The target is a YgiT-type zinc finger domain-containing protein from Kurthia.

Target sequence: MICGTCACKKEKILTSKIYLTMNGELLVGDIPATFCECGIHVSYSVEMEIEDYINEKNNTVTGIVHLSYNEL

Starting antibody Fv, heavy chain (HC) and light chain (LC), each numbered sequentially: VH: QVQLVQSGAEVKKPGASVKVSCKASGYTFTNDALHWVRQAPGQRLEWMGWIITGVDITRYSQKFQDRVTITRDTSTTTAYMELSSLRSEDTAVYYCALEDPSGVVNGLGIWGQGTMVTVSS VL: DIVMTQSPDSLAVSLGERATINCKSSQSLLSSFFQKNYLAWYQQKPGQPPNLLIYWASNRASGVPDRFSGSGSGTDFTLTISSLQAEDVAVYYCHQNYKAPYTFGGGTKVEIK

Here is the predicted structure of the unmutated complex.
């Protein structure tokens, strides 16, 4: 696969991200992303969906909580 | 350079279905979102849904959820939007739009030319 | 649904003068956690698809001339064209991508006076 903007070879991946919350941490796994020499890229629609979840649930996360993108 | 080319104009009767195609060139389907947006004559743009092109995950506007299906074919780099049970108020130009794959710009940076769908009896 | 309200509906501006377009959302588009506003501006010329001008309220997209600027936060946003050019005749839309369904404003038609 070739990146449409930078012409680097792209690979589809699943990635994980840790989001700090008011009272803890949220580990979100299975996030659709791409990888190339430019780095890891997550679609803005995917990121906004995760951010919407965090904005709604931020104060209910205590300690380290694991969530799959597929559960959103 | 990434380009989106849509299928041609369609005339449909109420109750029919329409399937609009959106072919991407210069882009291999990865995990970017491709959106569908329509615009009735003289009206504002209206978001219908999106698909993550690489993993076939879809999201729909609640308004359209019962009538719209968004799909894609990775081998032809083509996305599709099918709208069923057409009504006269579905008369609009239908656009596909791709989020910038580079991640530099946050928004719908790449748009198809639009497909006019006319629903009349 | 987040309602996006633009004003004015139409605007006539002399070449070289400033055009100011306002957009108001029915709820805040500011993420207090991520510290960004989920607001974009699009330009649409007759017979053409929309073209992205501004994202995250104030960031110009690639290739957009410096005369276009966005400002505002929360519920009140402004698109400014500092020196109107003939090619700027278009309809301008604000767009929120904070919460689905991702809604657009009603548009502001900008014309040469």
């Amino acid at each position: 696969m070739i990146c449409g903007t930078c012409a680097c070879k792209k690979e589809k991946i699943l990635t994980s991200k840790i989001y700090l919350t008011m009272n803890g941490e949220l580990l979100v796994g299975d996030i659709p992303a791409t990888f190339c020499e430019c780095g890891i890229h997550v679609s803005y629609s995917v990121e906004m969906e995760i951010e919407d979840y965090i904005n709604e649930k931020n104060n209910t996360v205590t300690g380290i909580v694991h969530l799959s993108y597929n559960e959103l | 350079q990434v380009q989106l080319v849509q299928s041609g104009a369609e005339v449909k009767k109420p109750g029919a279905s329409v399937k609009v195609s959106c072919k991407a060139s210069g882009y291999t389907f990865t995990n970017d979102a491709l959106h569908w947006v329509r615009q009735a004559p003289g009206q504002r743009l209206e978001w219908m849904g999106w698909i993550i092109t690489g993993v076939d995950i879809t999201r729909y506007s609640q308004k359209f959820q019962d009538r719209v299906t968004i799909t894609r074919d990775t081998s032809t780099t083509t996305a599709y939007m099918e709208l069923s049970s057409l009504r006269s108020e579905d008369t609009a130009v239908y656009y596909c739009a791709l989020e910038d794959p580079s991640g530099v710009v946050n928004g719908l940076g790449i748009w198809g030319q639009g497909t006019m769908v006319t629903v009349s009896s | 649904d987040i309602v996006m309200t633009q004003s004015p509906d139409s605007l006539a501006v002399s070449l070289g003068e400033r055009a100011t377009i306002n957009c108001k959302s029915s709820q805040s588009l500011l993420s207090s956690f991520f510290q960004k506003n989920y607001l974009a501006w699009y330009q649409q010329k007759p017979g053409q698809p929309p073209n992205l001008l501004i994202y995250w309220a104030s960031n110009r997209a690639s290739g957009v001339p410096d005369r276009f600027s966005g400002s505002g936060s929360g519920t009140d946003f402004t698109l400014t064209i500092s020196s109107l050019q003939a090619e700027d005749v278009a309809v301008y839309y604000c767009h929120q991508n904070y919460k689905a369904p991702y809604t657009f404003g009603g548009g502001t038609k900008v014309e040469i006076k």

Nothing here has been measured in a binding experiment; the structures and every effect described are computed predictions.

Step 1 replaces a phenylalanine in CDR-L1 with isoleucine, LC F33I, in the starting Fv, which serves as the first reference. The mutation outperforms the reference in silico and is carried forward. F33 lies against target L20, T21, I54 and N58; I33 instead sits against target Y19 and E51. Nearby, LC S31 exchanges a hydrogen bond to target N55 for one to target E51. The smaller aliphatic side chain probably lets this loop settle more favorably.

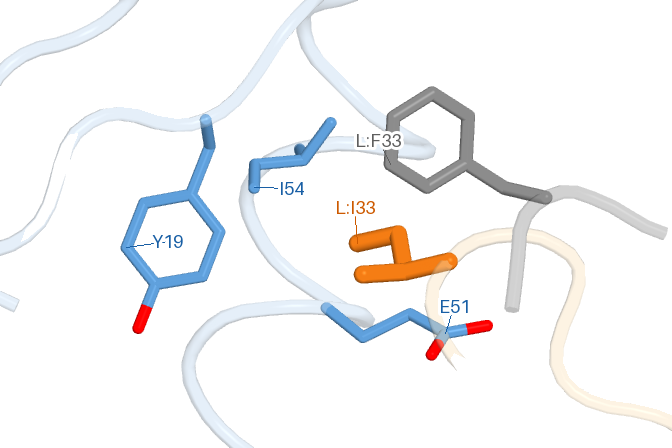
Close-up of LC F33I, with the old side chain in gray, the new one in orange and target residues Y19, E51 and I54 in blue. The close-ups each come from a single predicted structure, whose polar contacts are dashed; some don't hold up in repeat predictions, and the text doesn't count them.

Step 2 turns to CDR-H2 and puts tryptophan in place of a glycine, HC G54W. It is predicted to be tolerated, with no real change in affinity, so the reference stands. G54 makes a backbone hydrogen bond to target K12; W54 loses it and lays its ring against K12 instead. The modelled pose also shifts, and HC N31 gives up its hydrogen bond to the backbone of target A33. The large aromatic surface may simply offset what is lost.

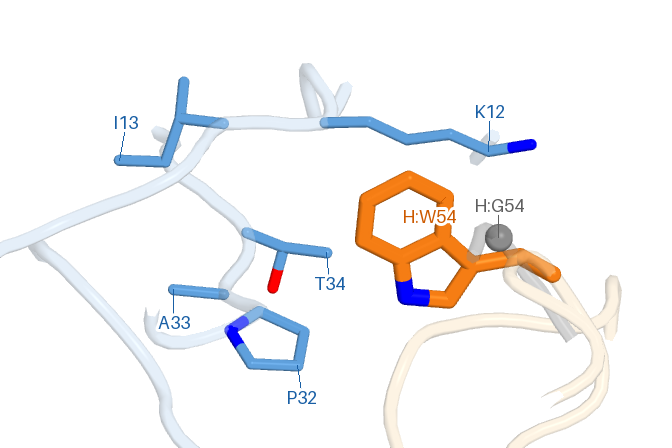
Close-up of HC G54W near target residues K12, I13, P32, A33 and T34.

Step 3 reverses a charge in CDR-H3 with HC E99K. The mutation is predicted to be severely damaging, and the reference is kept. E99 hydrogen-bonds to target S43 and S45 and to the backbone of target Y44, and also rests against Y44. With K99, the modelling finds no binding arrangement it can trust. Lysine is long and polar too, so the likely problem is the loss of glutamate's negative charge.

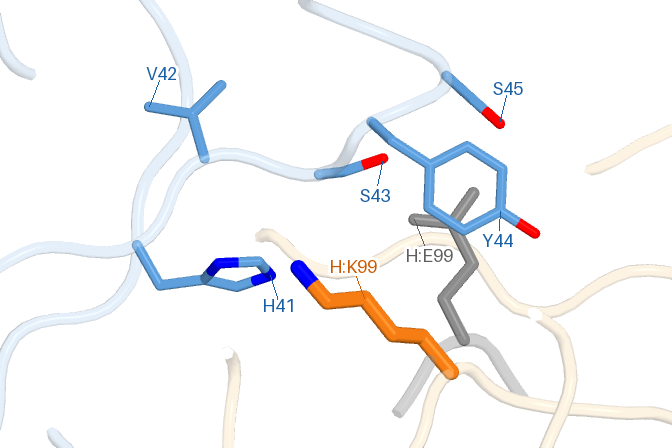
Close-up of HC E99K, laid onto the earlier design's pose, with target residues H41, V42, S43, Y44 and S45.

Step 4 swaps arginine for glutamine in CDR-H2, HC R59Q. Predicted affinity falls sharply, and the mutation is dropped. R59 forms a salt bridge with target E49 and packs against it; Q59 keeps only a hydrogen bond to the same residue. Glutamine is polar but uncharged, which probably makes it a weak partner for an acidic side chain. Further away, LC K99 loses its salt bridge with target D52, and HC E99 its hydrogen bond to target S43.

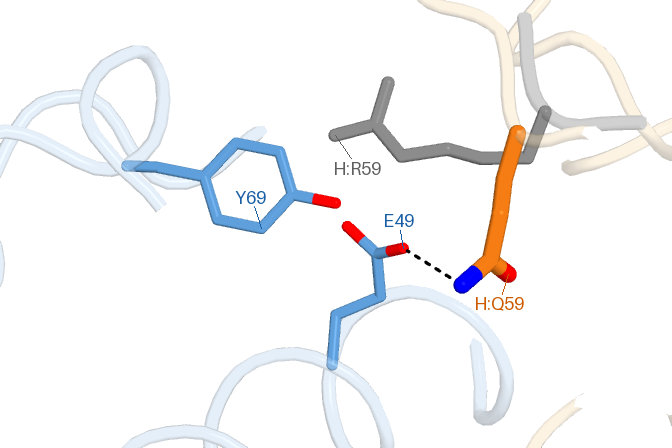
Close-up of HC R59Q near target residues E49 and Y69.

Step 5 exchanges an aspartate in CDR-H1 for phenylalanine, HC D32F. In silico it performs on a par with the reference, which therefore stays in place. D32 has only slight contact with target K10, T34 and H41, whereas F32 packs against target H41, V42 and S43. The backbone hydrogen bond from HC G54 to target K12 disappears at the same time. The added aromatic contact and that loss may roughly cancel.

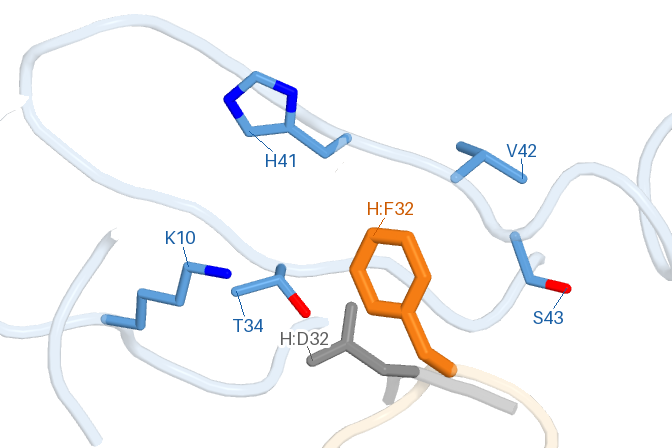
Close-up of HC D32F near target residues K10, T34, H41, V42 and S43.

Step 6 returns to CDR-H3 with a small polar residue, HC E99S. Predicted affinity drops heavily, leaving the reference unchanged. In place of the hydrogen bonds that E99 makes to target S43, S45 and the backbone of Y44, there is again no dependable modelled pose. Serine can form hydrogen bonds, but it is short and uncharged, so it probably cannot stand in for glutamate here.

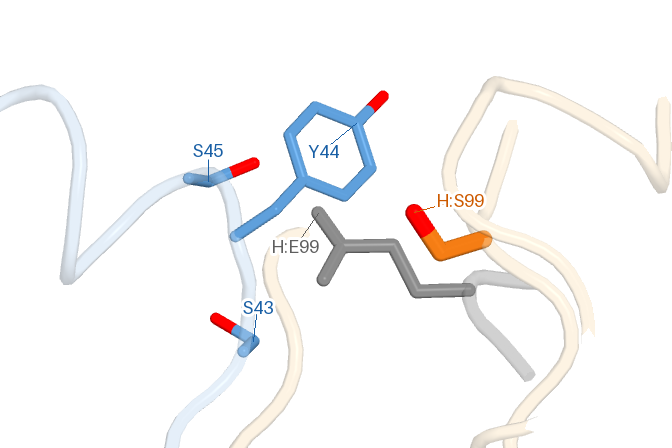
Close-up of HC E99S near target residues S43, Y44 and S45.

Step 7 tests a nonpolar side chain at the same place, HC E99V. This mutation also underperforms in silico by a wide margin and is not kept. Valine cannot make side-chain hydrogen bonds to target S43, S45 or the Y44 backbone, and the model again settles on no reliable pose. Across lysine, serine and valine, the feature missing each time is glutamate's negative charge, which is the simplest reading of all three results.

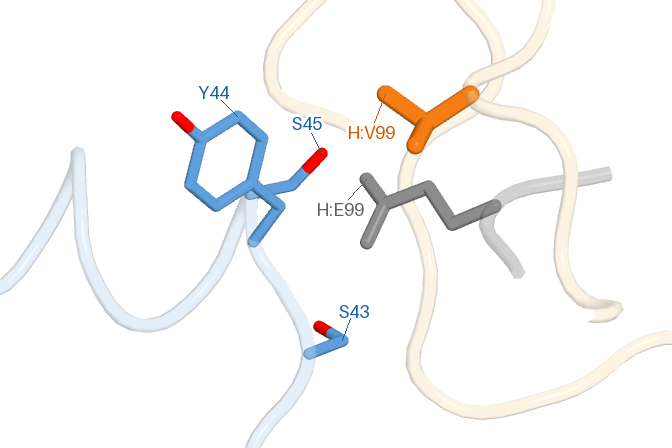
Close-up of HC E99V near target residues S43, Y44 and S45.

Step 8 combines two heavy-chain mutations, I52F in CDR-H2 and G107T in CDR-H3. The pair is predicted to be strongly damaging, and neither is adopted. I52 packs on target P32 and V46; F52 keeps both contacts and adds target Y69. Residue 107 only grazes target Y44, before and after. The contacts therefore do not explain the fall, and the pair alone cannot show which mutation is responsible.

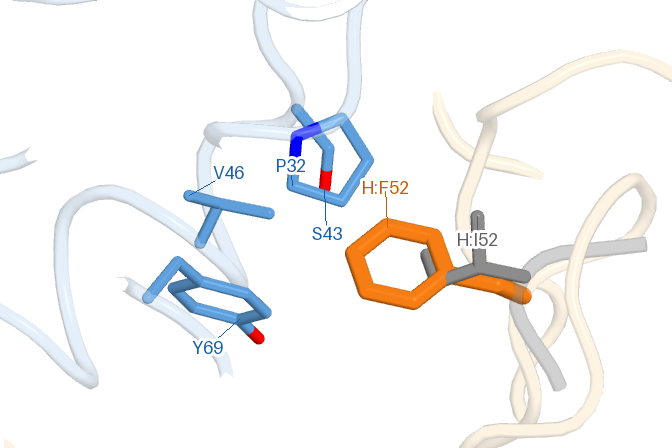
Close-up of HC I52F near target residues P32, S43, V46 and Y69.

Step 9 introduces two light-chain tryptophans, F34W in CDR-L1 and N97W in CDR-L3. Together they underperform the reference in silico, which remains as it was. W34 keeps F34's packing on target E47 but not on M48, while W97 gives up N97's packing on target Y44 for faint contact with S45 and M48. HC E99 also loses its hydrogen bond to target S43 and its packing on Y44. Two such bulky side chains may crowd this area, though their effects are not separated.

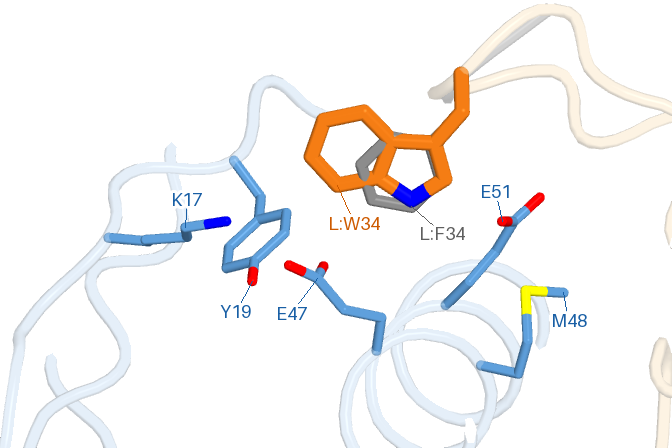
Close-up of LC F34W near target residues K17, Y19, E47, M48 and E51.

Step 10 joins HC D32N in CDR-H1 with HC S102R in CDR-H3. The combination is predicted to be badly damaging and is set aside. N32 touches the target as lightly as D32 does. R102 packs on target G4, where S102 has only marginal contact with K10, and HC G54 loses its backbone hydrogen bond to target K12. A positive charge placed near K10 may be repelled, but the pair does not isolate that effect.

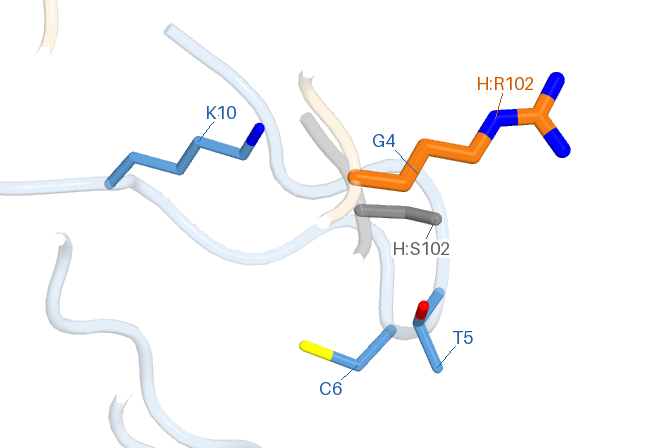
Close-up of HC S102R near target residues G4, T5, C6 and K10.

Step 11 comes back to CDR-L1 with tyrosine alone, LC F34Y. The mutation is predicted to be advantageous and joins LC F33I in the reference. Both the old and the new side chain pack on target E47 and M48, so the listed contacts do not account for the gain. Tyrosine keeps the aromatic ring and adds a hydroxyl, which may suit the acidic, polar surroundings better.

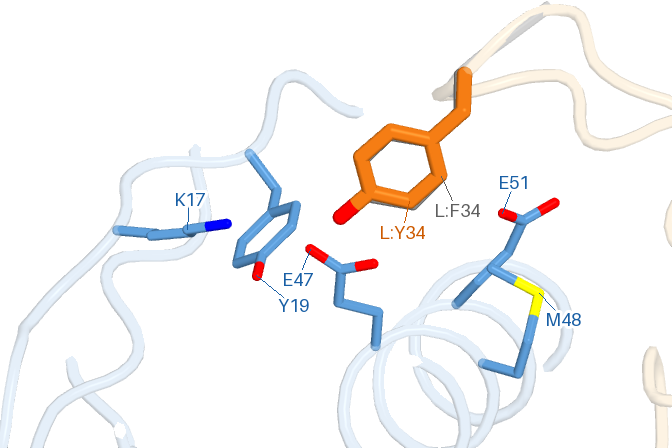
Close-up of LC F34Y near target residues K17, Y19, E47, M48 and E51.

Step 12 changes HC Y27R in CDR-H1 and HC P101D in CDR-H3. As a pair they are predicted to be tolerated, without benefit, and the reference does not move. Y27 and P101 both pack on target M1, and both of those contacts go. R27 finds no lasting partner, while D101 retains the backbone hydrogen bond to target K10 and adds a salt bridge with it. The new charge pairing may compensate for the lost packing.

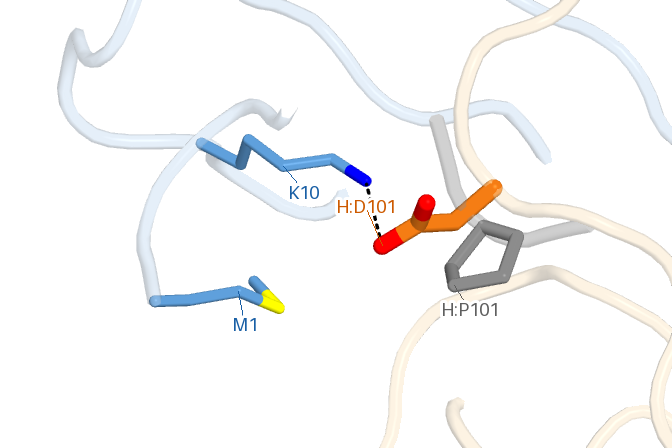
Close-up of HC P101D near target residues M1 and K10.

Step 13 gives a CDR-H3 glycine a large aromatic side chain, HC G103F. Predicted affinity stays essentially level, and the reference is retained. G103 only skims target H41, whereas F103 packs on target K10, T34, C36 and H41. Such broad new contact might be expected to help, and the contacts do not show why it doesn't.

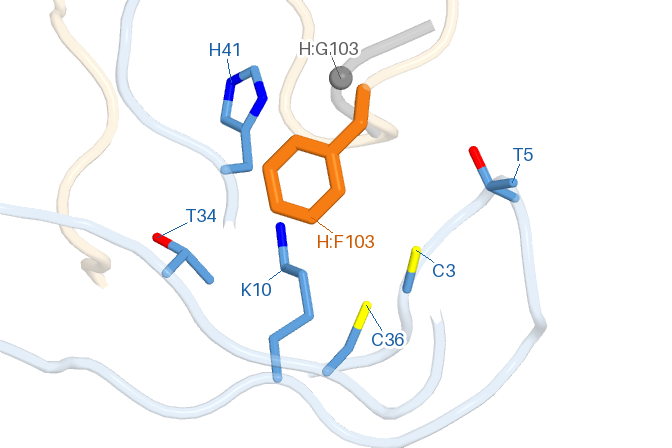
Close-up of HC G103F near target residues C3, T5, K10, T34, C36 and H41.

Step 14 pairs HC N106D in CDR-H3 with LC Y38A in CDR-L1. The two together match the reference in silico, and neither is carried forward. D106 packs on target Y44 just as N106 does. A38 loses Y38's packing on target M48, but LC S31 moves onto M48 and LC I33 gains a backbone hydrogen bond to target E51. These neighbors may make up for the missing ring, though opposing effects of the two mutations cannot be excluded.

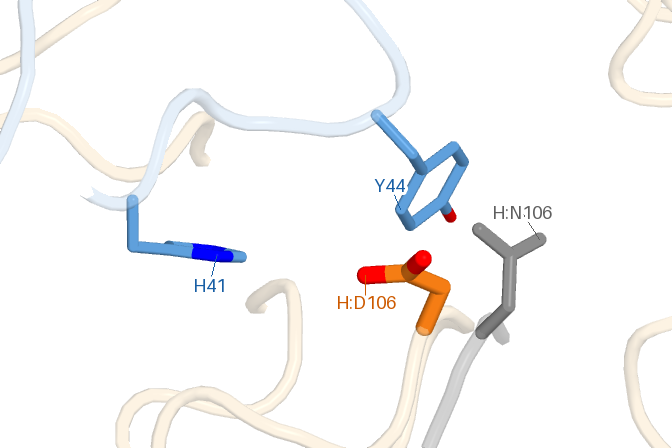
Close-up of HC N106D near target residues H41 and Y44.

Step 15 places isoleucine at a CDR-H3 glycine, HC G107I. The mutation underperforms in silico, and the reference holds. Its own contact with target Y44 is marginal before and after. LC S32 loses a backbone hydrogen bond to target E51, yet LC Y34 gains a hydrogen bond to E47 and HC E99 one to the backbone of S45, so the contacts give no clear cause. Isoleucine's bulk may simply be awkward where glycine has no side chain.

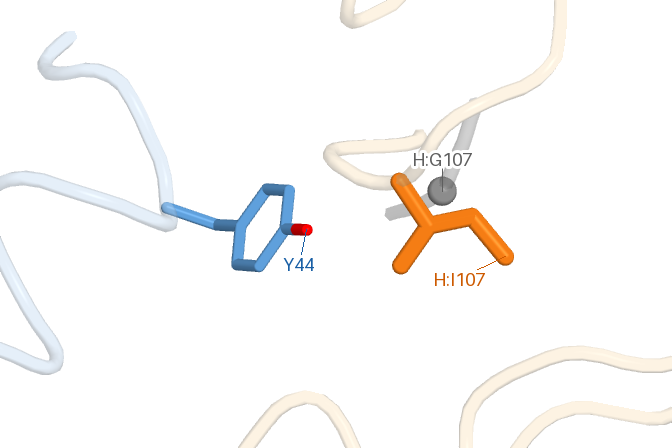
Close-up of HC G107I near target residue Y44.

Step 16 introduces two aspartates in CDR-H3, HC S102D and HC N106D. Predicted affinity rises, and both enter the reference alongside LC F33I and F34Y. S102 has little contact with target G4 and K10; D102 forms a salt bridge with K10, hydrogen-bonds to the backbone of G4 and packs on it. D106 keeps N106's packing on target Y44. The opposite charges of D102 and K10 offer a likely reason, but the two mutations are not tested apart.

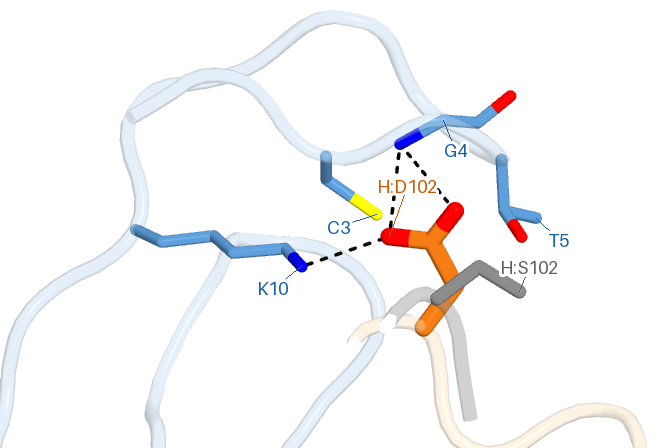
Close-up of HC S102D near target residues C3, G4, T5 and K10.

Step 17 tries the CDR-H2 phenylalanine on its own, HC I52F. It is predicted to be severely damaging, so isoleucine stays. F52 retains packing on target P32 and V46 and reaches S43 and Y69 as well, but HC N31 loses its backbone hydrogen bond to target T34 and HC T30 its packing there. The larger, rigid ring probably fits this spot poorly despite its extra contacts. The result also shows that I52F needs no help from G107T to do harm.

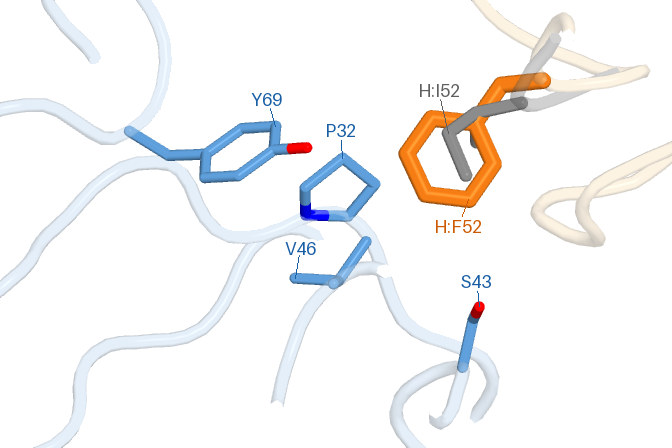
Close-up of HC I52F near target residues P32, S43, V46 and Y69.

Step 18 replaces a small polar residue in CDR-L1 with an aromatic one, LC S31F. The mutation is predicted to be damaging and is left out. S31 hydrogen-bonds to target E51; F31 packs on E51, I54 and N55 instead. The backbone hydrogen bonds from LC S32 to target E51 and from HC N31 to target T34 are also lost. A nonpolar ring is probably a poor exchange for a polar group beside an acidic residue.

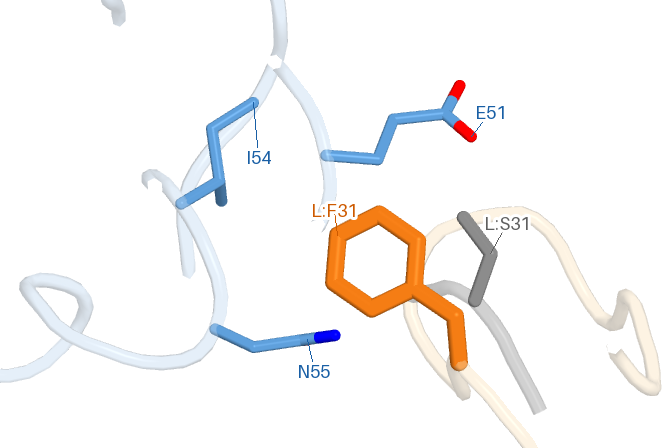
Close-up of LC S31F near target residues E51, I54 and N55.

The best design overall is therefore the reference from step 16, carrying LC F33I, LC F34Y, HC S102D and HC N106D. It is predicted to outperform the starting Fv by a large margin.

Best design, HC and LC: VH: QVQLVQSGAEVKKPGASVKVSCKASGYTFTNDALHWVRQAPGQRLEWMGWIITGVDITRYSQKFQDRVTITRDTSTTTAYMELSSLRSEDTAVYYCALEDPDGVVDGLGIWGQGTMVTVSS VL: DIVMTQSPDSLAVSLGERATINCKSSQSLLSSIYQKNYLAWYQQKPGQPPNLLIYWASNRASGVPDRFSGSGSGTDFTLTISSLQAEDVAVYYCHQNYKAPYTFGGGTKVEIK

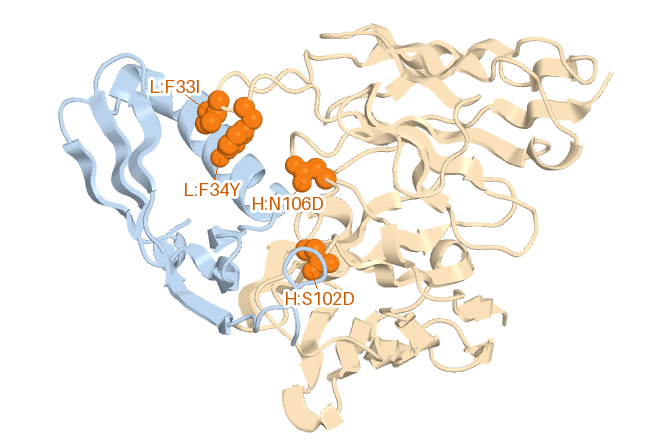
The whole final complex, with the target in pale blue, the binder in pale orange and the side chains that differ from the start as orange spheres.

The predictions favor a binder that matches this target's charges and keeps its nonpolar contacts compact. HC E99 is the clearest anchor: facing target S43, Y44 and S45, it needs to stay glutamate, since positive, small polar and nonpolar replacements all fail badly in the models. HC R59 should keep its positive charge opposite target E49, because a neutral hydrogen-bonding side chain is not enough. HC I52 works as a compact aliphatic against target P32 and V46, and phenylalanine there is best avoided.

At HC 102, near target K10 and G4, an acidic side chain looks favorable and an arginine risky, although both were tried only alongside another mutation. In CDR-L1, the models prefer isoleucine to phenylalanine at 33, tyrosine to phenylalanine at 34, and a small polar residue at 31 beside target E51. Tryptophan at 34 remains doubtful, having been tested only together with N97W.

Added bulk deserves caution. At HC G54, D32 and G103, large aromatics gain contacts without any predicted benefit, and isoleucine at HC G107 is predicted to do harm. More contact is not by itself a better interface here; what the predictions reward is the right charge or polarity in the right place, on a side chain that fits.